The starting design is a 125-residue nanobody that sits against a BrnT family toxin, using all of its CDR loops to cover a set of strands and a neighbouring helix. Every structure and binding effect described here is computed, and none is measured.

The target sequence: MIKLIIKRIIWLEEFIEKIYLKHNVKQKEVYEILFGNTLYRFVEKGHRKNENIFVGLGKTPNERYLIVFFVYKKDGSVLVISARDMTKKEKKHYDNEK

The starting nanobody: QVQLVETGGGLVQTGGSLRLSCKASGRTEDILYMGWFRQAPGKERDFVAKIFLVVPSVTYADSVKGRFTISRDNASNMVYLLMNNLKPEDTAVYYCAAGDLFQVDSTNRERFSYWGQGTQVTVSS

Backbone model:
Amino acid sequence: MIKLIIKRIIWLEEFIEKIYLKHNVKQKEVYEILFGNTLYRFVEKGHRKNENIFVGLGKTPNERYLIVFFVYKKDGSVLVISARDMTKKEKKHYDNEK
Amino acid sequence: QVQLVETGGGLVQTGGSLRLSCKASGRTEDILYMGWFRQAPGKERDFVAKIFLVVPSVTYADSVKGRFTISRDNASNMVYLLMNNLKPEDTAVYYCAAGDLFQVDSTNRERFSYWGQGTQVTVSS
């Protein structure tokens, strides 16, 4: 099980707008996921050395199941690149892992 | 269910170019990767190229790097493979493939759980 220490979230305006418009996900909900009880998984190597892409799967206090894609930086900052509701397959996996 | 349909295969002379297209349809919300593989007669299916759909990040097999370009159309669930400077050894059936988060193998071959029917590319001398 992967553990990440996340110190801060870096936001780019284009990703804030995309996430809200396309998926109806607010920045607050992303904070609730990434600083909550989150299941992390490695996804892909990033373009820069030691900056890899991960997902965080979690549930907001309002019981919304979200998956957050982000670049994890060496200093503990993350760049959020996308977020959306979990699919049924993703939700089943998350529930099985607790 | 995800359905993948390839188009654009055909016969082309050495040095020529061809563009393959792949349309993904059905339950595509889980898909994080799309890619191309090829299989020559009597050989195993080989990786050609892949693209990570969340942030456009591309990977190529060494044998095609610099000659082939994978790209996508954000609006239409289309992925393309532009093949330039084709060689007889590029002759193969080309398969579109798609994968989700739950492909755990470190090799490109097993990252993909959905496959198209394939399109023939033949490069003549």

Numbering runs sequentially along each chain, without an antibody scheme. In CDR1, the binder's Asp30 hydrogen-bonds to target Thr87 and Tyr33 to the backbone of target Val43. In CDR2, Lys50 pairs with target Glu44, while Phe52, Val54 and Val55 cover hydrophobic strand residues. In CDR3, Asp100 pairs with target Lys89 and Phe102 lies against the helix. Mutations are always in the binder and are made on the template, the best design so far.

The first variant is Ser57Thr/Leu101Phe/Phe112Tyr. Ser57 grazes target His47, Leu101 packs on target Val55, and Phe112 has no steady contact. Relative to the start, this is predicted to be a better binder, and it becomes the template. Thr57 packs on His47, while Tyr112 makes no lasting contact. The pose shifts: Phe101 takes the target helix at Lys89, Glu90 and His93, Phe102 reaches across to the strands, and CDR1 loses some contact with target Thr87. Fuller burial of hydrophobic surface may explain the gain, though no mutation is isolated.

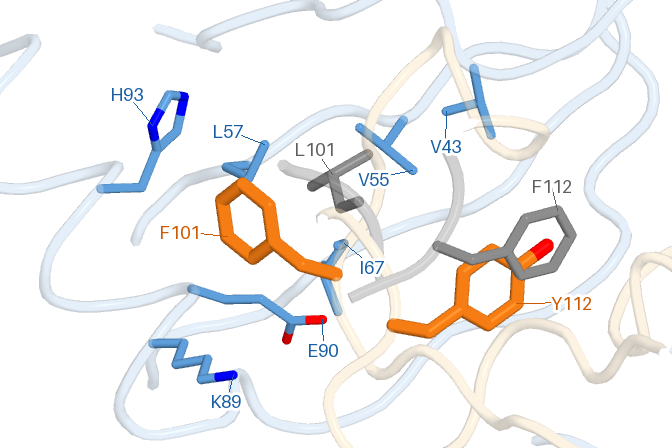
Leu101Phe and Phe112Tyr with target Val55, Lys89, Glu90 and His93, showing old side chains in gray, new ones in orange and target residues in blue. Here and below, any dashes link polar atoms that lie close in one sampled model; the description keeps to bonds found in a majority of the models.

In Val55Leu/Phe101Ser/Phe102Ile, the binder's Val55 starts on target Ile53 and Ile81, and Phe101 on the helix. Phe102 spans target Arg41, Val43, Val55, Leu57, Ile67, Glu90 and His93. The predicted verdict is much worsened binding. No reliable pose emerges, plausibly because removing both rings leaves too little to fill the space between strands and helix.

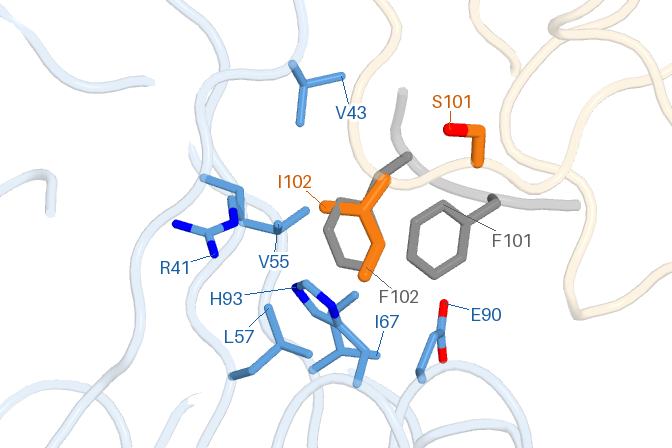
Phe102Ile and Phe101Ser with target Val55, Leu57, Ile67 and His93.

Thr59Ile/Phe102Asn/Val104Arg changes a residue that brushes target Glu44, the ring between strands and helix, and a valine resting on target Phe42. The modelled binder holds on far more loosely than the template and finds no convincing pose. A small polar amide probably suits the hydrophobic surroundings of position 102 poorly.

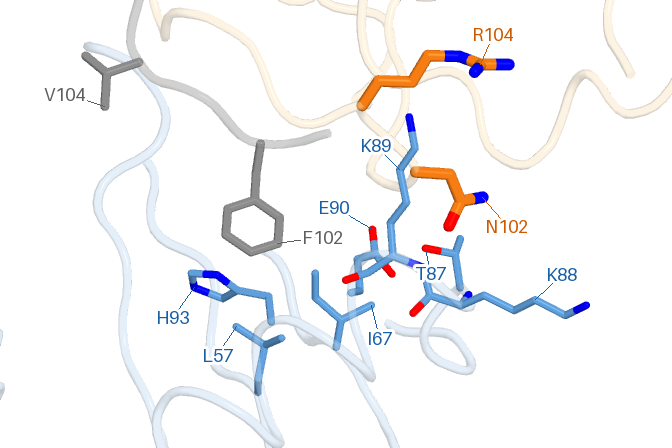
Phe102Asn and Val104Arg laid onto the template's pose, with target Leu57, Ile67, Glu90 and His93.

Phe52Ser/Phe101Tyr/Phe102His alters both CDR3 rings and Phe52, which covers target Val43, Glu44, Ile53 and Phe69. The computed call is that binding is sharply down. With the placement uncertain, we can only infer that making all three side chains more polar weakens the hydrophobic packing.

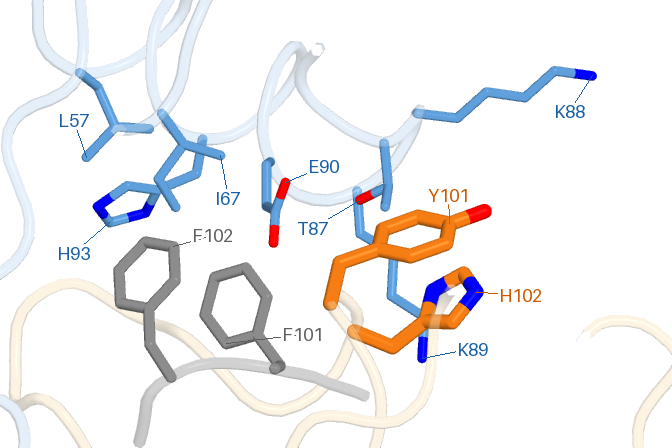
Phe102His and Phe101Tyr laid onto the template's pose, with target Ile67, Lys89, Glu90 and His93.

Phe101Trp/Phe102Leu/Ser113Gly again replaces the rings against the helix and strands, along with a serine that skims target Lys89. If it is applied, binding is expected to fall steeply. The model settles on no clear pose. Leucine keeps the hydrophobic character of position 102, so shape may matter there too, although the bulky tryptophan could also be responsible.

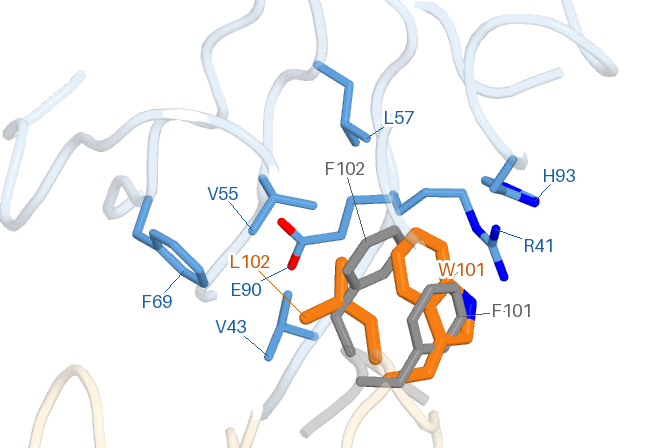
Phe102Leu and Phe101Trp with target Val55, Leu57, Glu90 and His93.

Val54Gly/Phe102Ile/Val104Tyr exchanges Phe102 and the valines that pack on target Phe69 and Phe42, respectively. It makes the nanobody a far poorer predicted binder, with no dependable pose. Glycine offers Phe69 no side chain, and branched isoleucine is unlikely to reproduce a flat ring's contacts.

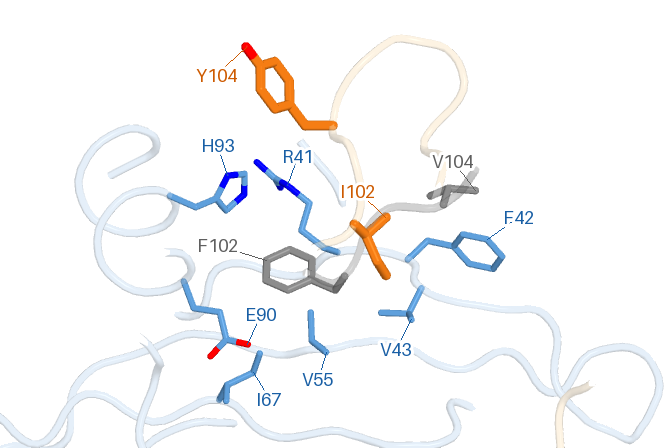
Phe102Ile and Val104Tyr laid onto the template's pose, with target Arg41, Phe42, Val43 and Val55.

Phe52Trp/Phe101Leu/Ser113Gly involves the CDR2 ring on the strands, the CDR3 ring on the helix and the serine near target Lys89. The modelled verdict is greatly worsened binding, without a trustworthy pose. The starting design already docks with Leu101, so suspicion falls more on an oversized Trp52 or a loop loosened by glycine.

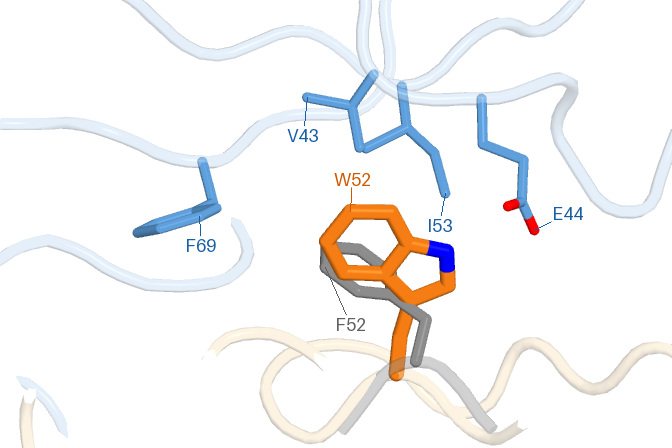
Phe52Trp with target Val43, Glu44, Ile53 and Phe69.

Lys50Gly/Phe102Gln replaces a salt-bridge partner of target Glu44 and the ring spanning strands and helix. The binder is predicted to hold on much more loosely than the template, and its position is unresolved. Giving up a charge pair and hydrophobic packing together is the likely cost.

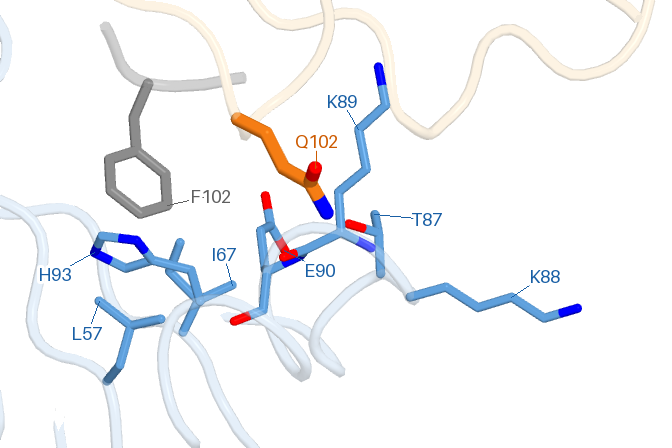
Phe102Gln laid onto the template's pose, with target Leu57, Ile67, Glu90 and His93.

In Gln103Gly/Ser113Asp, the old glutamine has no steady target contact and the serine only grazes target Lys89. The computed call is that binding is up, and this variant becomes the template. Asp113 forms a salt bridge with Lys89, while Gly103 lightly touches target Phe42 and Val43. The charge pair is an appealing explanation, but glycine may also let the loop settle closer.

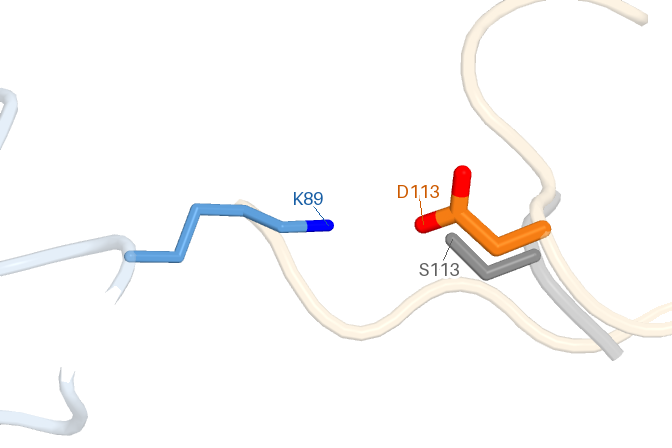
Ser113Asp with target Lys89.

Leu32Tyr/Tyr33His/Val58Thr changes a leucine on target Phe69, the tyrosine bonded to the backbone of target Val43, and a valine without steady contact. With these mutations, predicted binding drops heavily and no firm pose remains. Histidine may be too short to reach that backbone, and tyrosine may crowd Phe69.

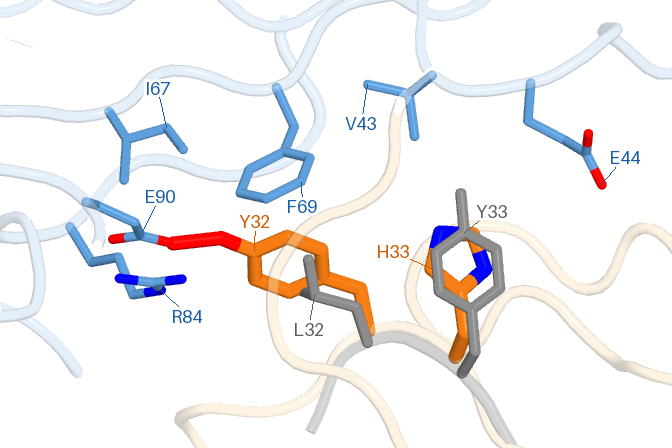
Leu32Tyr and Tyr33His with target Val43, Glu44 and Phe69.

Asp30Ser/Leu32Tyr replaces the CDR1 residues packed against target Thr87 and Phe69. Relative to the template, the result is a much poorer binder in the model, again without a secure placement. Tyr32 recurs from the preceding variant, which strengthens the suspicion that it fits badly, although it is never tested alone.

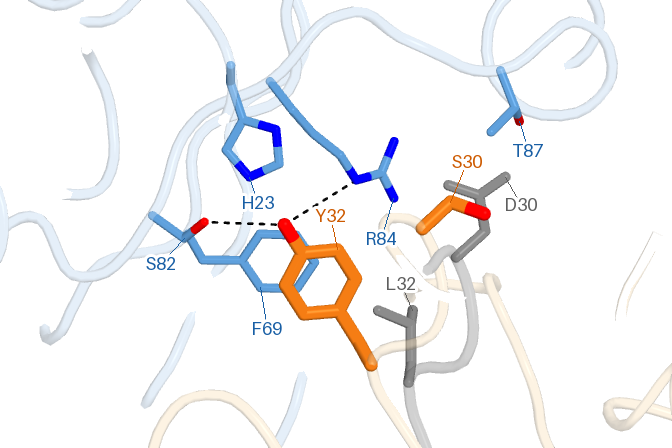
Leu32Tyr and Asp30Ser with target Phe69, Arg84 and Thr87.

Phe102Leu/Gly103Ser changes the ring lying across the target's strands and His93, and the glycine beside target Phe42 and Val43. The predicted verdict is severely worsened binding. Here there is a pose to inspect: Leu102 only skims target Val55 and Ile67, Ser103 brushes Val43, and Phe101 loses target Lys89. Leucine appears too small to maintain the packing, though the serine may contribute.

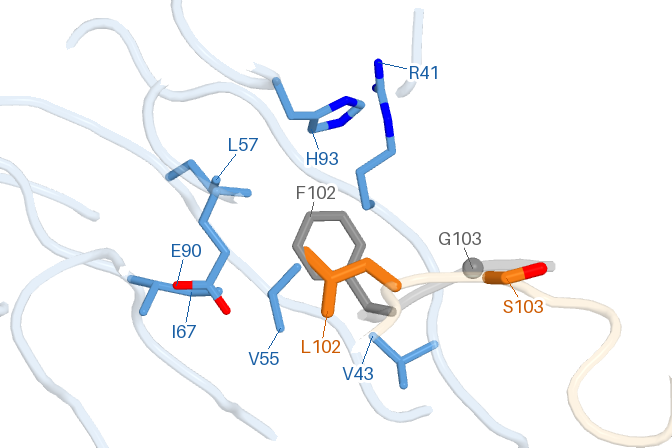
Phe102Leu and Gly103Ser with target Val43, Val55, Leu57 and Ile67.

Pro56Ser/Gly103Arg replaces residues in light contact with the target, proline at His47 and glycine at Phe42 and Val43. The binder is expected to hold on far more loosely than the template, and no credible pose appears. Such light contacts do not explain the loss; altered loop shape is one possibility.

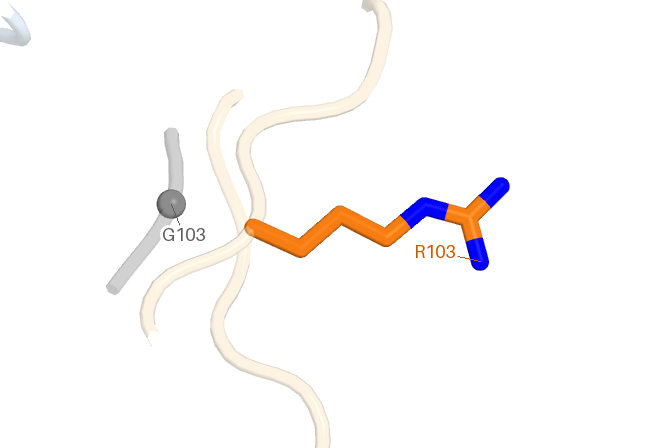
Gly103Arg, with no target residue close enough to be drawn.

Leu32Asp/Phe52Ile/Val54Trp changes a group of side chains that all pack on target Phe69. The computed call is that binding is far down, with the pose undetermined. A charge, a lost ring and added bulk arrive together around one hydrophobic residue, and any of them could disrupt the fit.

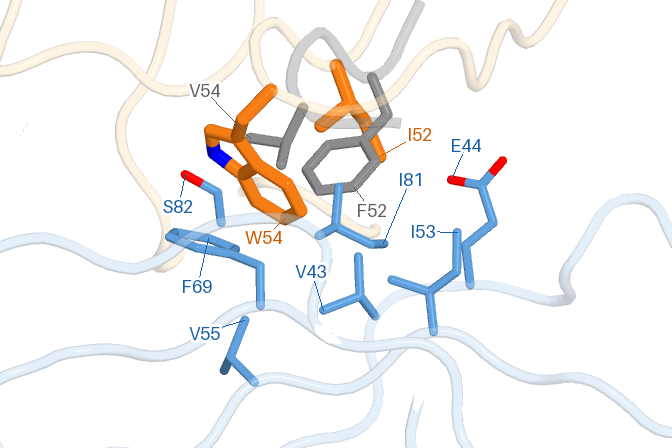
Val54Trp and Phe52Ile with target Ile53, Phe69 and Ile81.

Tyr33Phe/Phe102Tyr removes the hydroxyl from the residue bonded to target Val43's backbone and adds one to the ring between strands and helix. If it is applied, predicted binding goes down. Phe33 has no steady contact. Tyr102 keeps most of the packing and hydrogen-bonds to target His93, but loses Val43. The new bond apparently fails to repay what is lost at Val43.

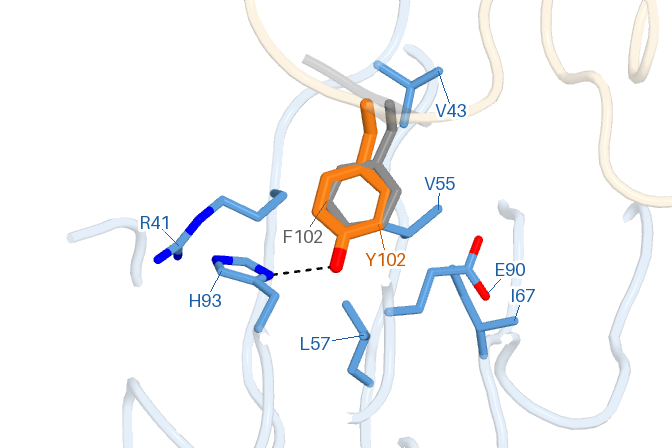
Phe102Tyr with target Val55, Leu57, Glu90 and His93.

Val54Trp/Thr59Tyr enlarges the valine on target Phe69 and the threonine just touching target Glu44. This makes a far poorer predicted binder that lacks a well-defined pose. Both variants carrying Trp54 fare this way, suggesting limited room beside Phe69.

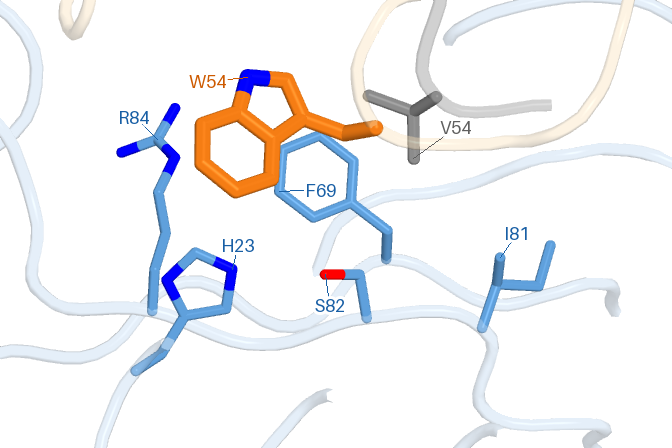
Val54Trp with target Phe69, Ile81 and Ser82.

Tyr33His/Thr59Val/Asp113Thr replaces the binder's links to the target's Val43 backbone and Lys89, plus the threonine near Glu44. The modelled verdict is much worsened binding, and the docking is uncertain. Threonine cannot form the salt bridge, and histidine may again fall short of the backbone.

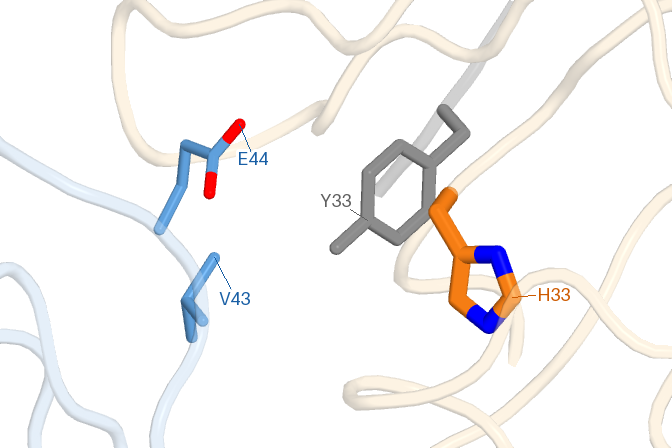
Tyr33His with target Val43 and Glu44.

In Tyr33Arg/Val55Tyr/Phe101Leu, the old tyrosine bonds to target Val43's backbone, the valine packs on target Ile53 and Ile81, and the phenylalanine lies on the helix. The binder is predicted to hold on more tightly than the template, and these mutations are kept. Arg33 preserves the backbone bond and adds a salt bridge to target Glu44. Tyr55 retains both isoleucines and reaches target His47, while Leu101 packs on target Arg41, Val55 and Leu57.

The pose shifts, moving Phe102 off Arg41 and Val43 and back toward the helix, and parting Phe52 from target Phe69. Asp30 regains its hydrogen bond to target Thr87, and Thr57 gains one to His47. The added polar contacts and wider packing plausibly help, but their shares cannot be separated.

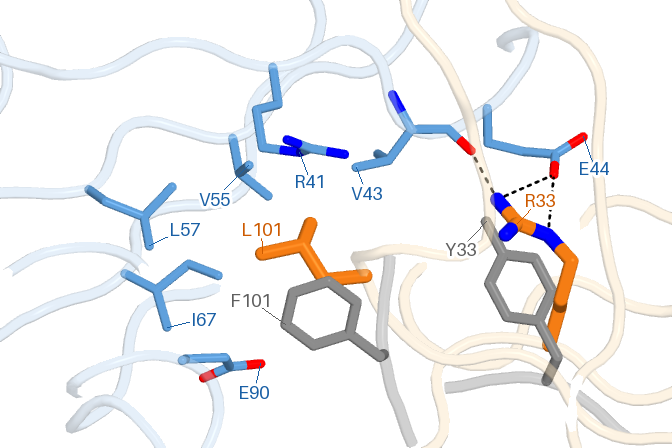
Phe101Leu and Tyr33Arg with target Arg41, Val43, Glu44, Val55 and Leu57.

This last template is the best design overall, carrying Tyr33Arg/Val55Tyr/Ser57Thr/Gln103Gly/Phe112Tyr/Ser113Asp, with position 101 back at leucine. It is predicted to bind far better than the start, with moderate confidence in its interface.

Its sequence: QVQLVETGGGLVQTGGSLRLSCKASGRTEDILRMGWFRQAPGKERDFVAKIFLVYPTVTYADSVKGRFTISRDNASNMVYLLMNNLKPEDTAVYYCAAGDLFGVDSTNRERYDYWGQGTQVTVSS

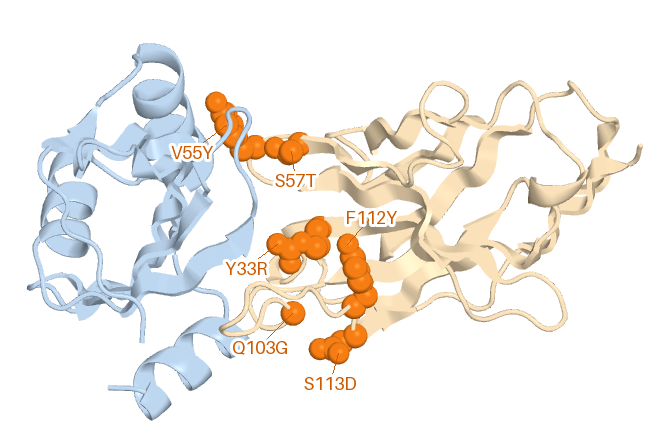
The whole final complex, with the target pale blue, the binder pale orange and the side chains that differ from the start as orange spheres.

For this target, the predictions favor hydrophobic cover over the strands and a ring against the helix. The binder's Phe102 supplies that ring at target Lys89 and His93, and every variant replacing it fares worse, with tyrosine in the mildest case. Leu101 covers target Val55 and Leu57, Phe52 covers Val43 and Ile53, and Tyr55 spans His47, Ile53 and Ile81. Modest aliphatic side chains suit the rest: Leu32 and Val54 on target Phe69, and Val104 on target Phe42, next to Gly103.

Around this packing, the predictions favor matched polar groups. Position 33 needs a long donor that reaches target Val43's backbone, and arginine also joins Lys50 in pairing with target Glu44. Target Lys89 suits an acidic partner, Asp100 in the final pose, where the earlier Asp113 bridge is no longer seen. Asp30 and Thr57 provide hydrogen bonds to target Thr87 and His47.

The changes to avoid are small, aliphatic or polar replacements at 102, substitutions for Phe52, large rings at 32 or 54, and side chains at 33 that cannot make the backbone bond. Because these mutations all come in combinations, each preference is an inference from the pattern across variants.